A helix that carries an exposed tryptophan among several arginines poses a mixed chemical problem. The broad aromatic ring and the flexible, charged side chains make different demands on a partner, and any polar group buried between them must be compensated for the water it gives up. Such a helix lies in the winged helix domain of homologous-pairing protein 2, the target here for an antibody Fv.

Target sequence: MADSQANSVPRQPGEPPPEQVYAEMNPCEPYSVSNIVDTFEDTSRWTVQRRLNTLVEDGKISKKKHGENRVSYWIPK

Starting Fv: VH: QVQLVQSGAEVKKPGSSVKVSCKVSGGSIRYLTLNWVRQAPGQGLEWMGRIFPSNGDTNYAQKFQGRVTITADESTSTAYMELSSLRSEDTAVYYCARDSDDYPSDIWGQGTMVTVSS VL: DIQMTQSPSSLSASVGDRVTITCQASQDIDSSLNWYQHKPGKAPNLLISDATRLATGVPSRFSGSGSGTHFTFTISSLQPEDIATYYCQHDDFYSPSTFGQGTKLEIK

All structures were computed, and every effect on binding was a judgment drawn from a modelled interface, not a measurement. Residues labelled heavy or light belong to the antibody and are numbered sequentially along each chain; all others belong to the target. Each variant was made from, and compared with, the incumbent, the best design up to that point. The starting Fv had no reliably modelled position on the target.

The first variant, P to S at heavy position 104 in CDR-H3, gave a predicted loss. Replacing proline generally loosens a loop, but neither design docked convincingly, so no contact accounted for the result.

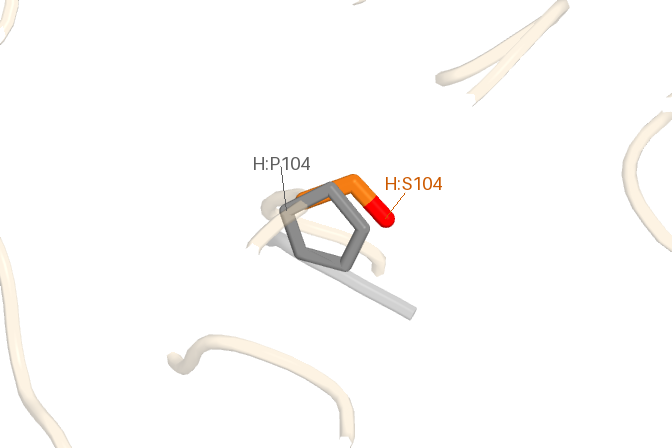
The P to S edit at heavy 104, with no target residue close enough to draw; close-ups show old side chains in gray, new ones in orange and target residues in blue. The close-ups each come from a single predicted structure, whose polar contacts are dashed; the text counts only contacts that most of the models share.

Three light edits came together: S to R at position 32 in CDR-L1, and Y to M at 94 and P to F at 96 in CDR-L3. The outcome was a predicted loss. The binding mode remained uncertain, and no single edit could be blamed.

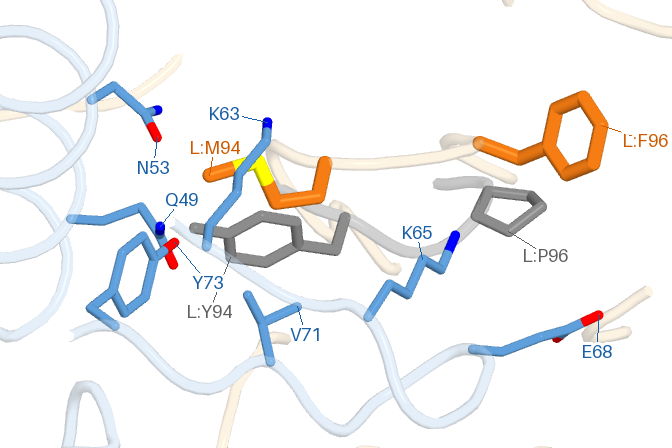
Y to M at light 94 and P to F at light 96, with target Q49, N53, K63, K65, E68, V71 and Y73.

R to H at light position 53, in CDR-L2, left predicted binding about the same. The shorter, mostly neutral side chain did nothing to settle the Fv's placement.

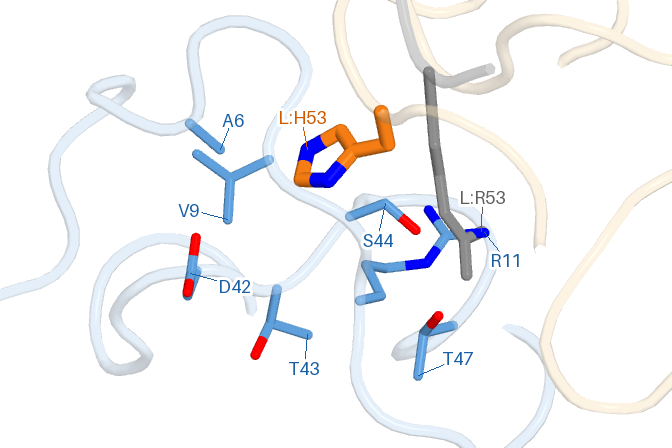
R to H at light 53, with target residues including R11, D42, S44 and T47.

Y to F at heavy position 103 also made little predicted difference. This CDR-H3 edit removed only a hydroxyl, and the docking stayed unresolved.

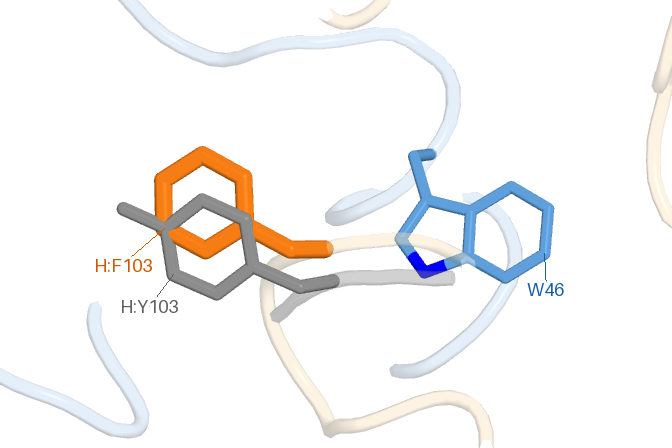
Y to F at heavy 103, with target W46.

With D to Y at light position 50, in CDR-L2, came a predicted loss. A small acid had become a bulky aromatic, but there were no trustworthy contacts to explain the cost.

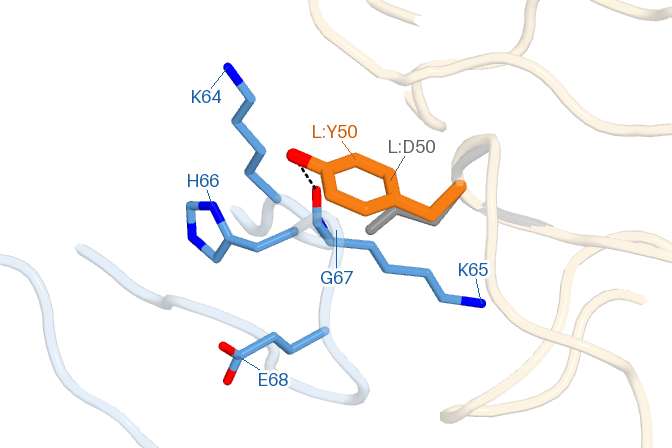
D to Y at light 50, with target K64 through E68.

The next variant combined Y to G at heavy position 103, P to A at heavy 104 and D to E at light 92 in CDR-L3, for a predicted loss. Added flexibility in CDR-H3 may have contributed, although the edits were not separated and no dependable pose emerged.

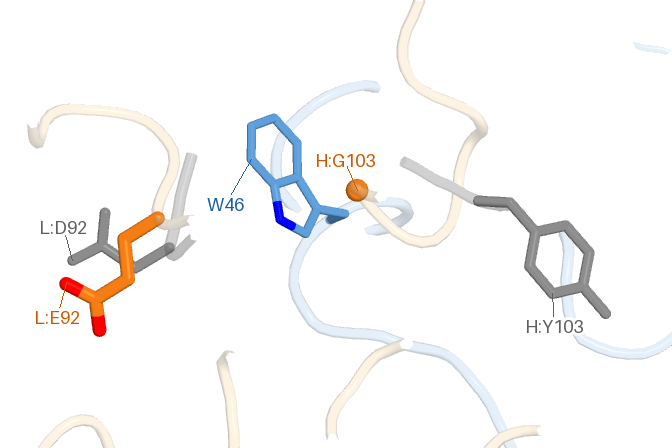
Y to G at heavy 103 and D to E at light 92, with target W46.

D to L at heavy positions 99 and 101 in CDR-H3, together with F to Q at light 93 in CDR-L3, produced a predicted loss. The heavy loop gave up acids and the light loop an aromatic ring; with the complex still undefined, their effects could not be told apart.

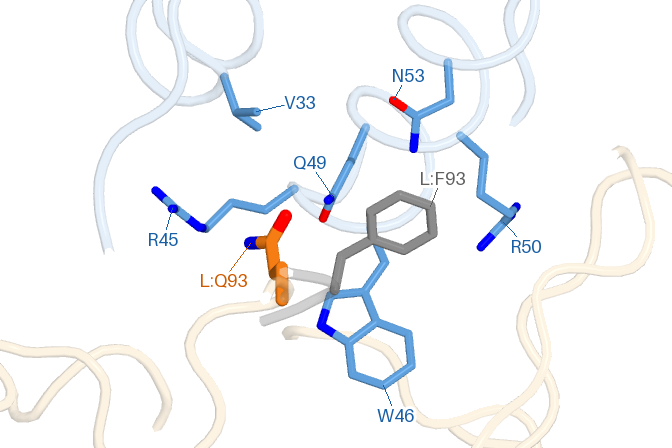
F to Q at light 93, with target V33, R45, W46, Q49, R50 and N53.

Q to N at light position 27 was neutral in the prediction. Shortening this CDR-L1 amide left the Fv without a clear seat on the target.

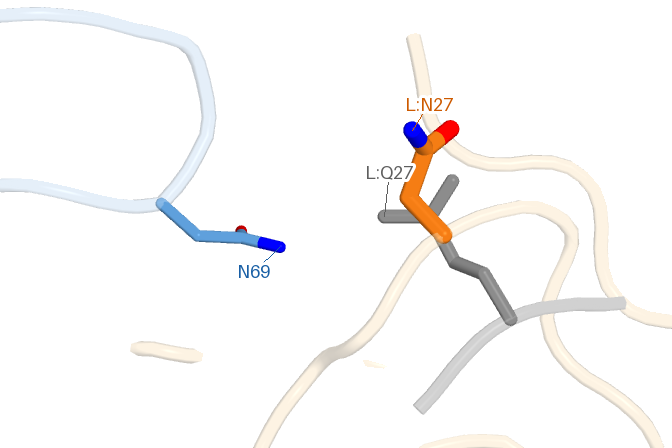
Q to N at light 27, with target N69.

For D to S at heavy position 101, no appreciable change was predicted. Since neither design had a credible pose, this said little about the charge's value in a formed interface.

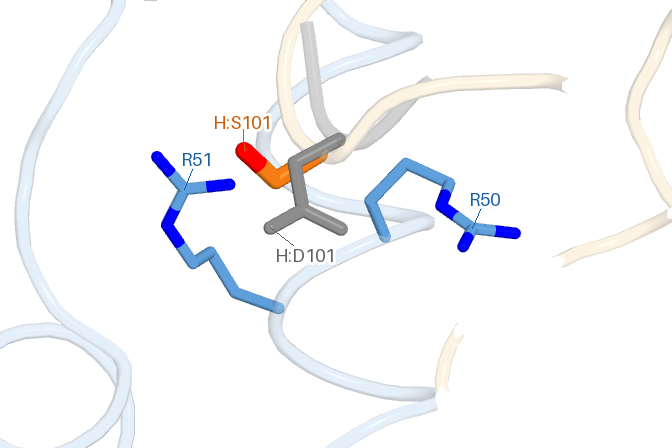
D to S at heavy 101, with target R50 and R51.

D to N at light position 50 left predicted binding roughly level. The amide kept the acid's size and was tolerated where tyrosine had not been, hinting that bulk mattered more than charge, though the pose was still uncertain.

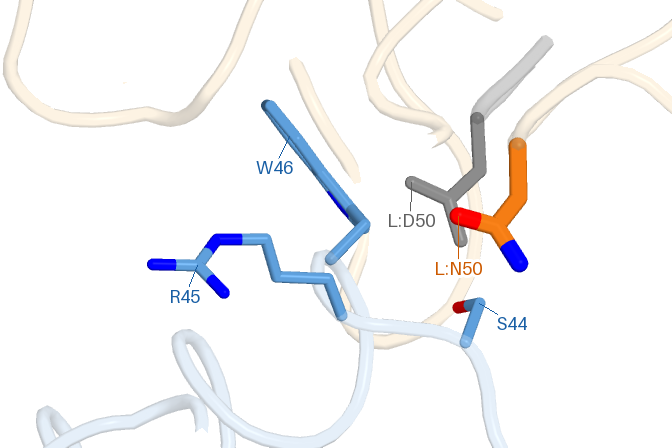
D to N at light 50, with target S44, R45 and W46.

D to N at heavy position 101 likewise brought no real predicted change. Like serine, asparagine removed the charge without resolving the docking, and the starting Fv remained the incumbent.

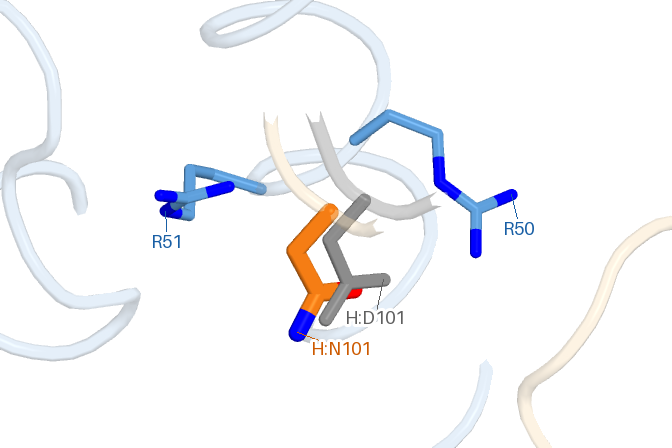
D to N at heavy 101, with target R50 and R51.

D to Q at light position 92 gave a predicted gain and was carried forward. Where the aspartate design had lacked a reliable pose, the Fv now had one, with light Q92 just grazing Q49 on the helix and N69 in a target loop. A neutral amide may have been easier than an acid to accommodate beside these uncharged polar residues, but such faint contacts did not fully explain the gain.

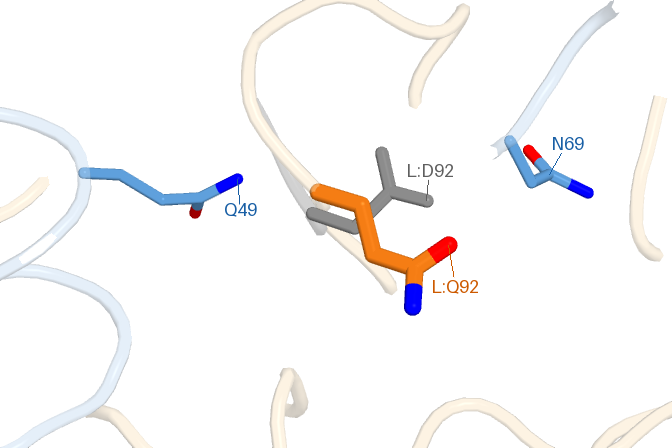
D to Q at light 92, with target Q49 and N69.

F to L at light position 93 brought a large predicted gain, and this variant became the incumbent. Phenylalanine had rested against W46, Q49, R50 and N53, along one face of the helix. Leucine kept those neighbours and added a hydrogen bond from its backbone to Q49. Elsewhere, the heavy S100 backbone formed a hydrogen bond to W46, and light Y94 came to lie against N53. The smaller, branched side chain probably let the loops sit more snugly while preserving nonpolar contact.

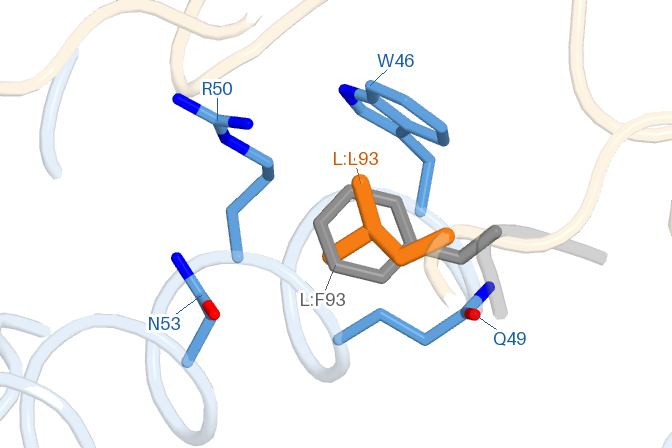
F to L at light 93, with target W46, Q49, R50 and N53.

D to K at light position 91, in CDR-L3, was about even in predicted binding and was not kept. Aspartate had only brushed W46, whereas the longer lysine packed against it. Heavy D102 gained a hydrogen bond to T47 but moved against the like-charged E15. Hydrogen bonds were lost from the heavy S100 backbone to R50, from heavy D102 to the G14 backbone, and from light D50 to the R45 backbone. These changes appeared to cancel.

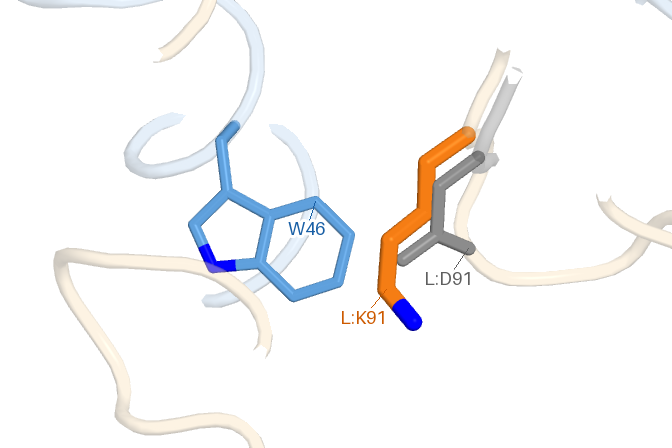
D to K at light 91, with target W46.

L to Y at light position 93 caused a large predicted loss. Leucine had been seated among W46, Q49, R50 and N53; with tyrosine, the complex could no longer be placed reliably. Phenylalanine had already fared worse than leucine, suggesting a tight site in which a ring was awkward and an added hydroxyl more so. Leucine stayed.

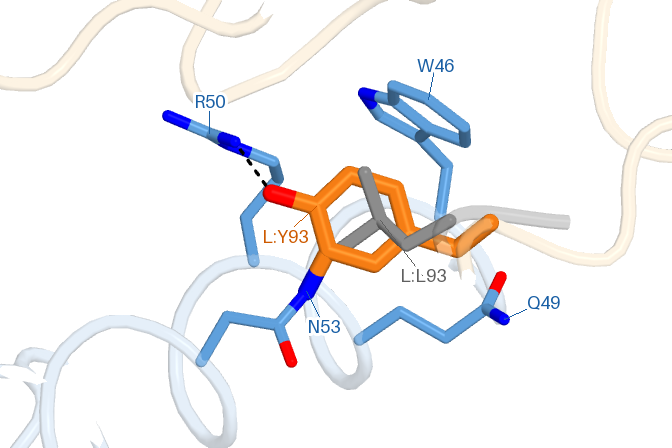
L to Y at light 93, with target W46, Q49, R50 and N53.

D to E at light position 30 and S to D at light 32, both in CDR-L1, were combined with D to K at light 91. The variant showed a predicted gain and replaced the incumbent. Light E30 kept the aspartate's packing and salt bridge with R45 and also reached S34 for a hydrogen bond. Light S32 had only skimmed R45 and Q49, but light D32 packed against R45 and formed its own salt bridge there. Light K91 again lay against W46.

The pose also shifted. Heavy D101 gained a salt bridge to R11, the backbones of light D1 and I2 hydrogen-bonded to E68, and light D50 lost its bond to the R45 backbone. Because lysine alone had been neutral, the acids flanking R45 were a plausible source of the gain, but neither was tested alone, and the three edits may have depended on one another.

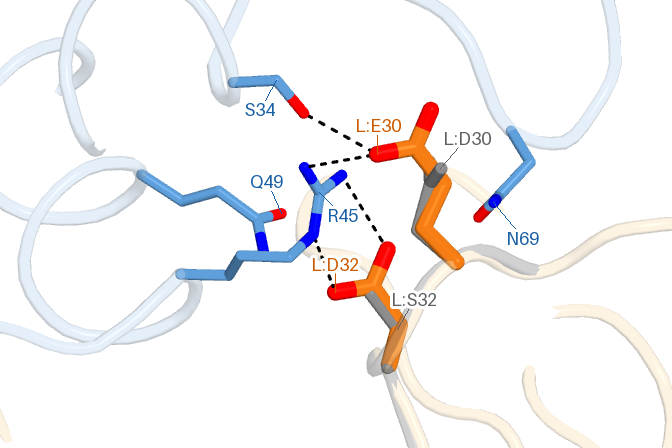
D to E at light 30 and S to D at light 32, with target S34, R45, Q49 and N69.

This variant was the best overall, with a confidently modelled interface and a large predicted gain over the start. Its five edits, all in the light chain, left E30, D32, K91, Q92 and L93.

Final Fv: VH: QVQLVQSGAEVKKPGSSVKVSCKVSGGSIRYLTLNWVRQAPGQGLEWMGRIFPSNGDTNYAQKFQGRVTITADESTSTAYMELSSLRSEDTAVYYCARDSDDYPSDIWGQGTMVTVSS VL: DIQMTQSPSSLSASVGDRVTITCQASQDIESDLNWYQHKPGKAPNLLISDATRLATGVPSRFSGSGSGTHFTFTISSLQPEDIATYYCQHKQLYSPSTFGQGTKLEIK

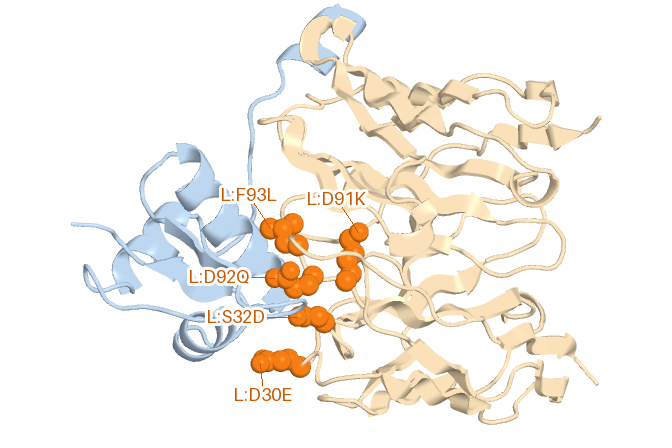
The whole final complex, with the target in pale blue, the Fv in pale orange and side chains that differ from the start as orange spheres.

The predictions favored a binder that covered W46 and met the surrounding arginines with acids. The clearest preference was for a compact aliphatic side chain at light 93, against W46, Q49, R50 and N53, with a neutral amide at light 92 beside N69. Light D50 and K91 and heavy D99 and P104 also packed on W46. Acids at light 30 and 32 paired with R45, while heavy D101 bridged to R11 and R50, and heavy D102 to R51. Light Y94 extended the interface from N53 to the strand residues K63, V71 and Y73. These unedited residues were supported mainly by their modelled contacts, since any substitutions at them had been tried before a reliable pose existed.

The predictions argued against an aromatic ring at light 93, especially tyrosine, and against aspartate at light 92. More tentatively, they disfavored a bulky residue at light 50 and removal of the proline at heavy 104.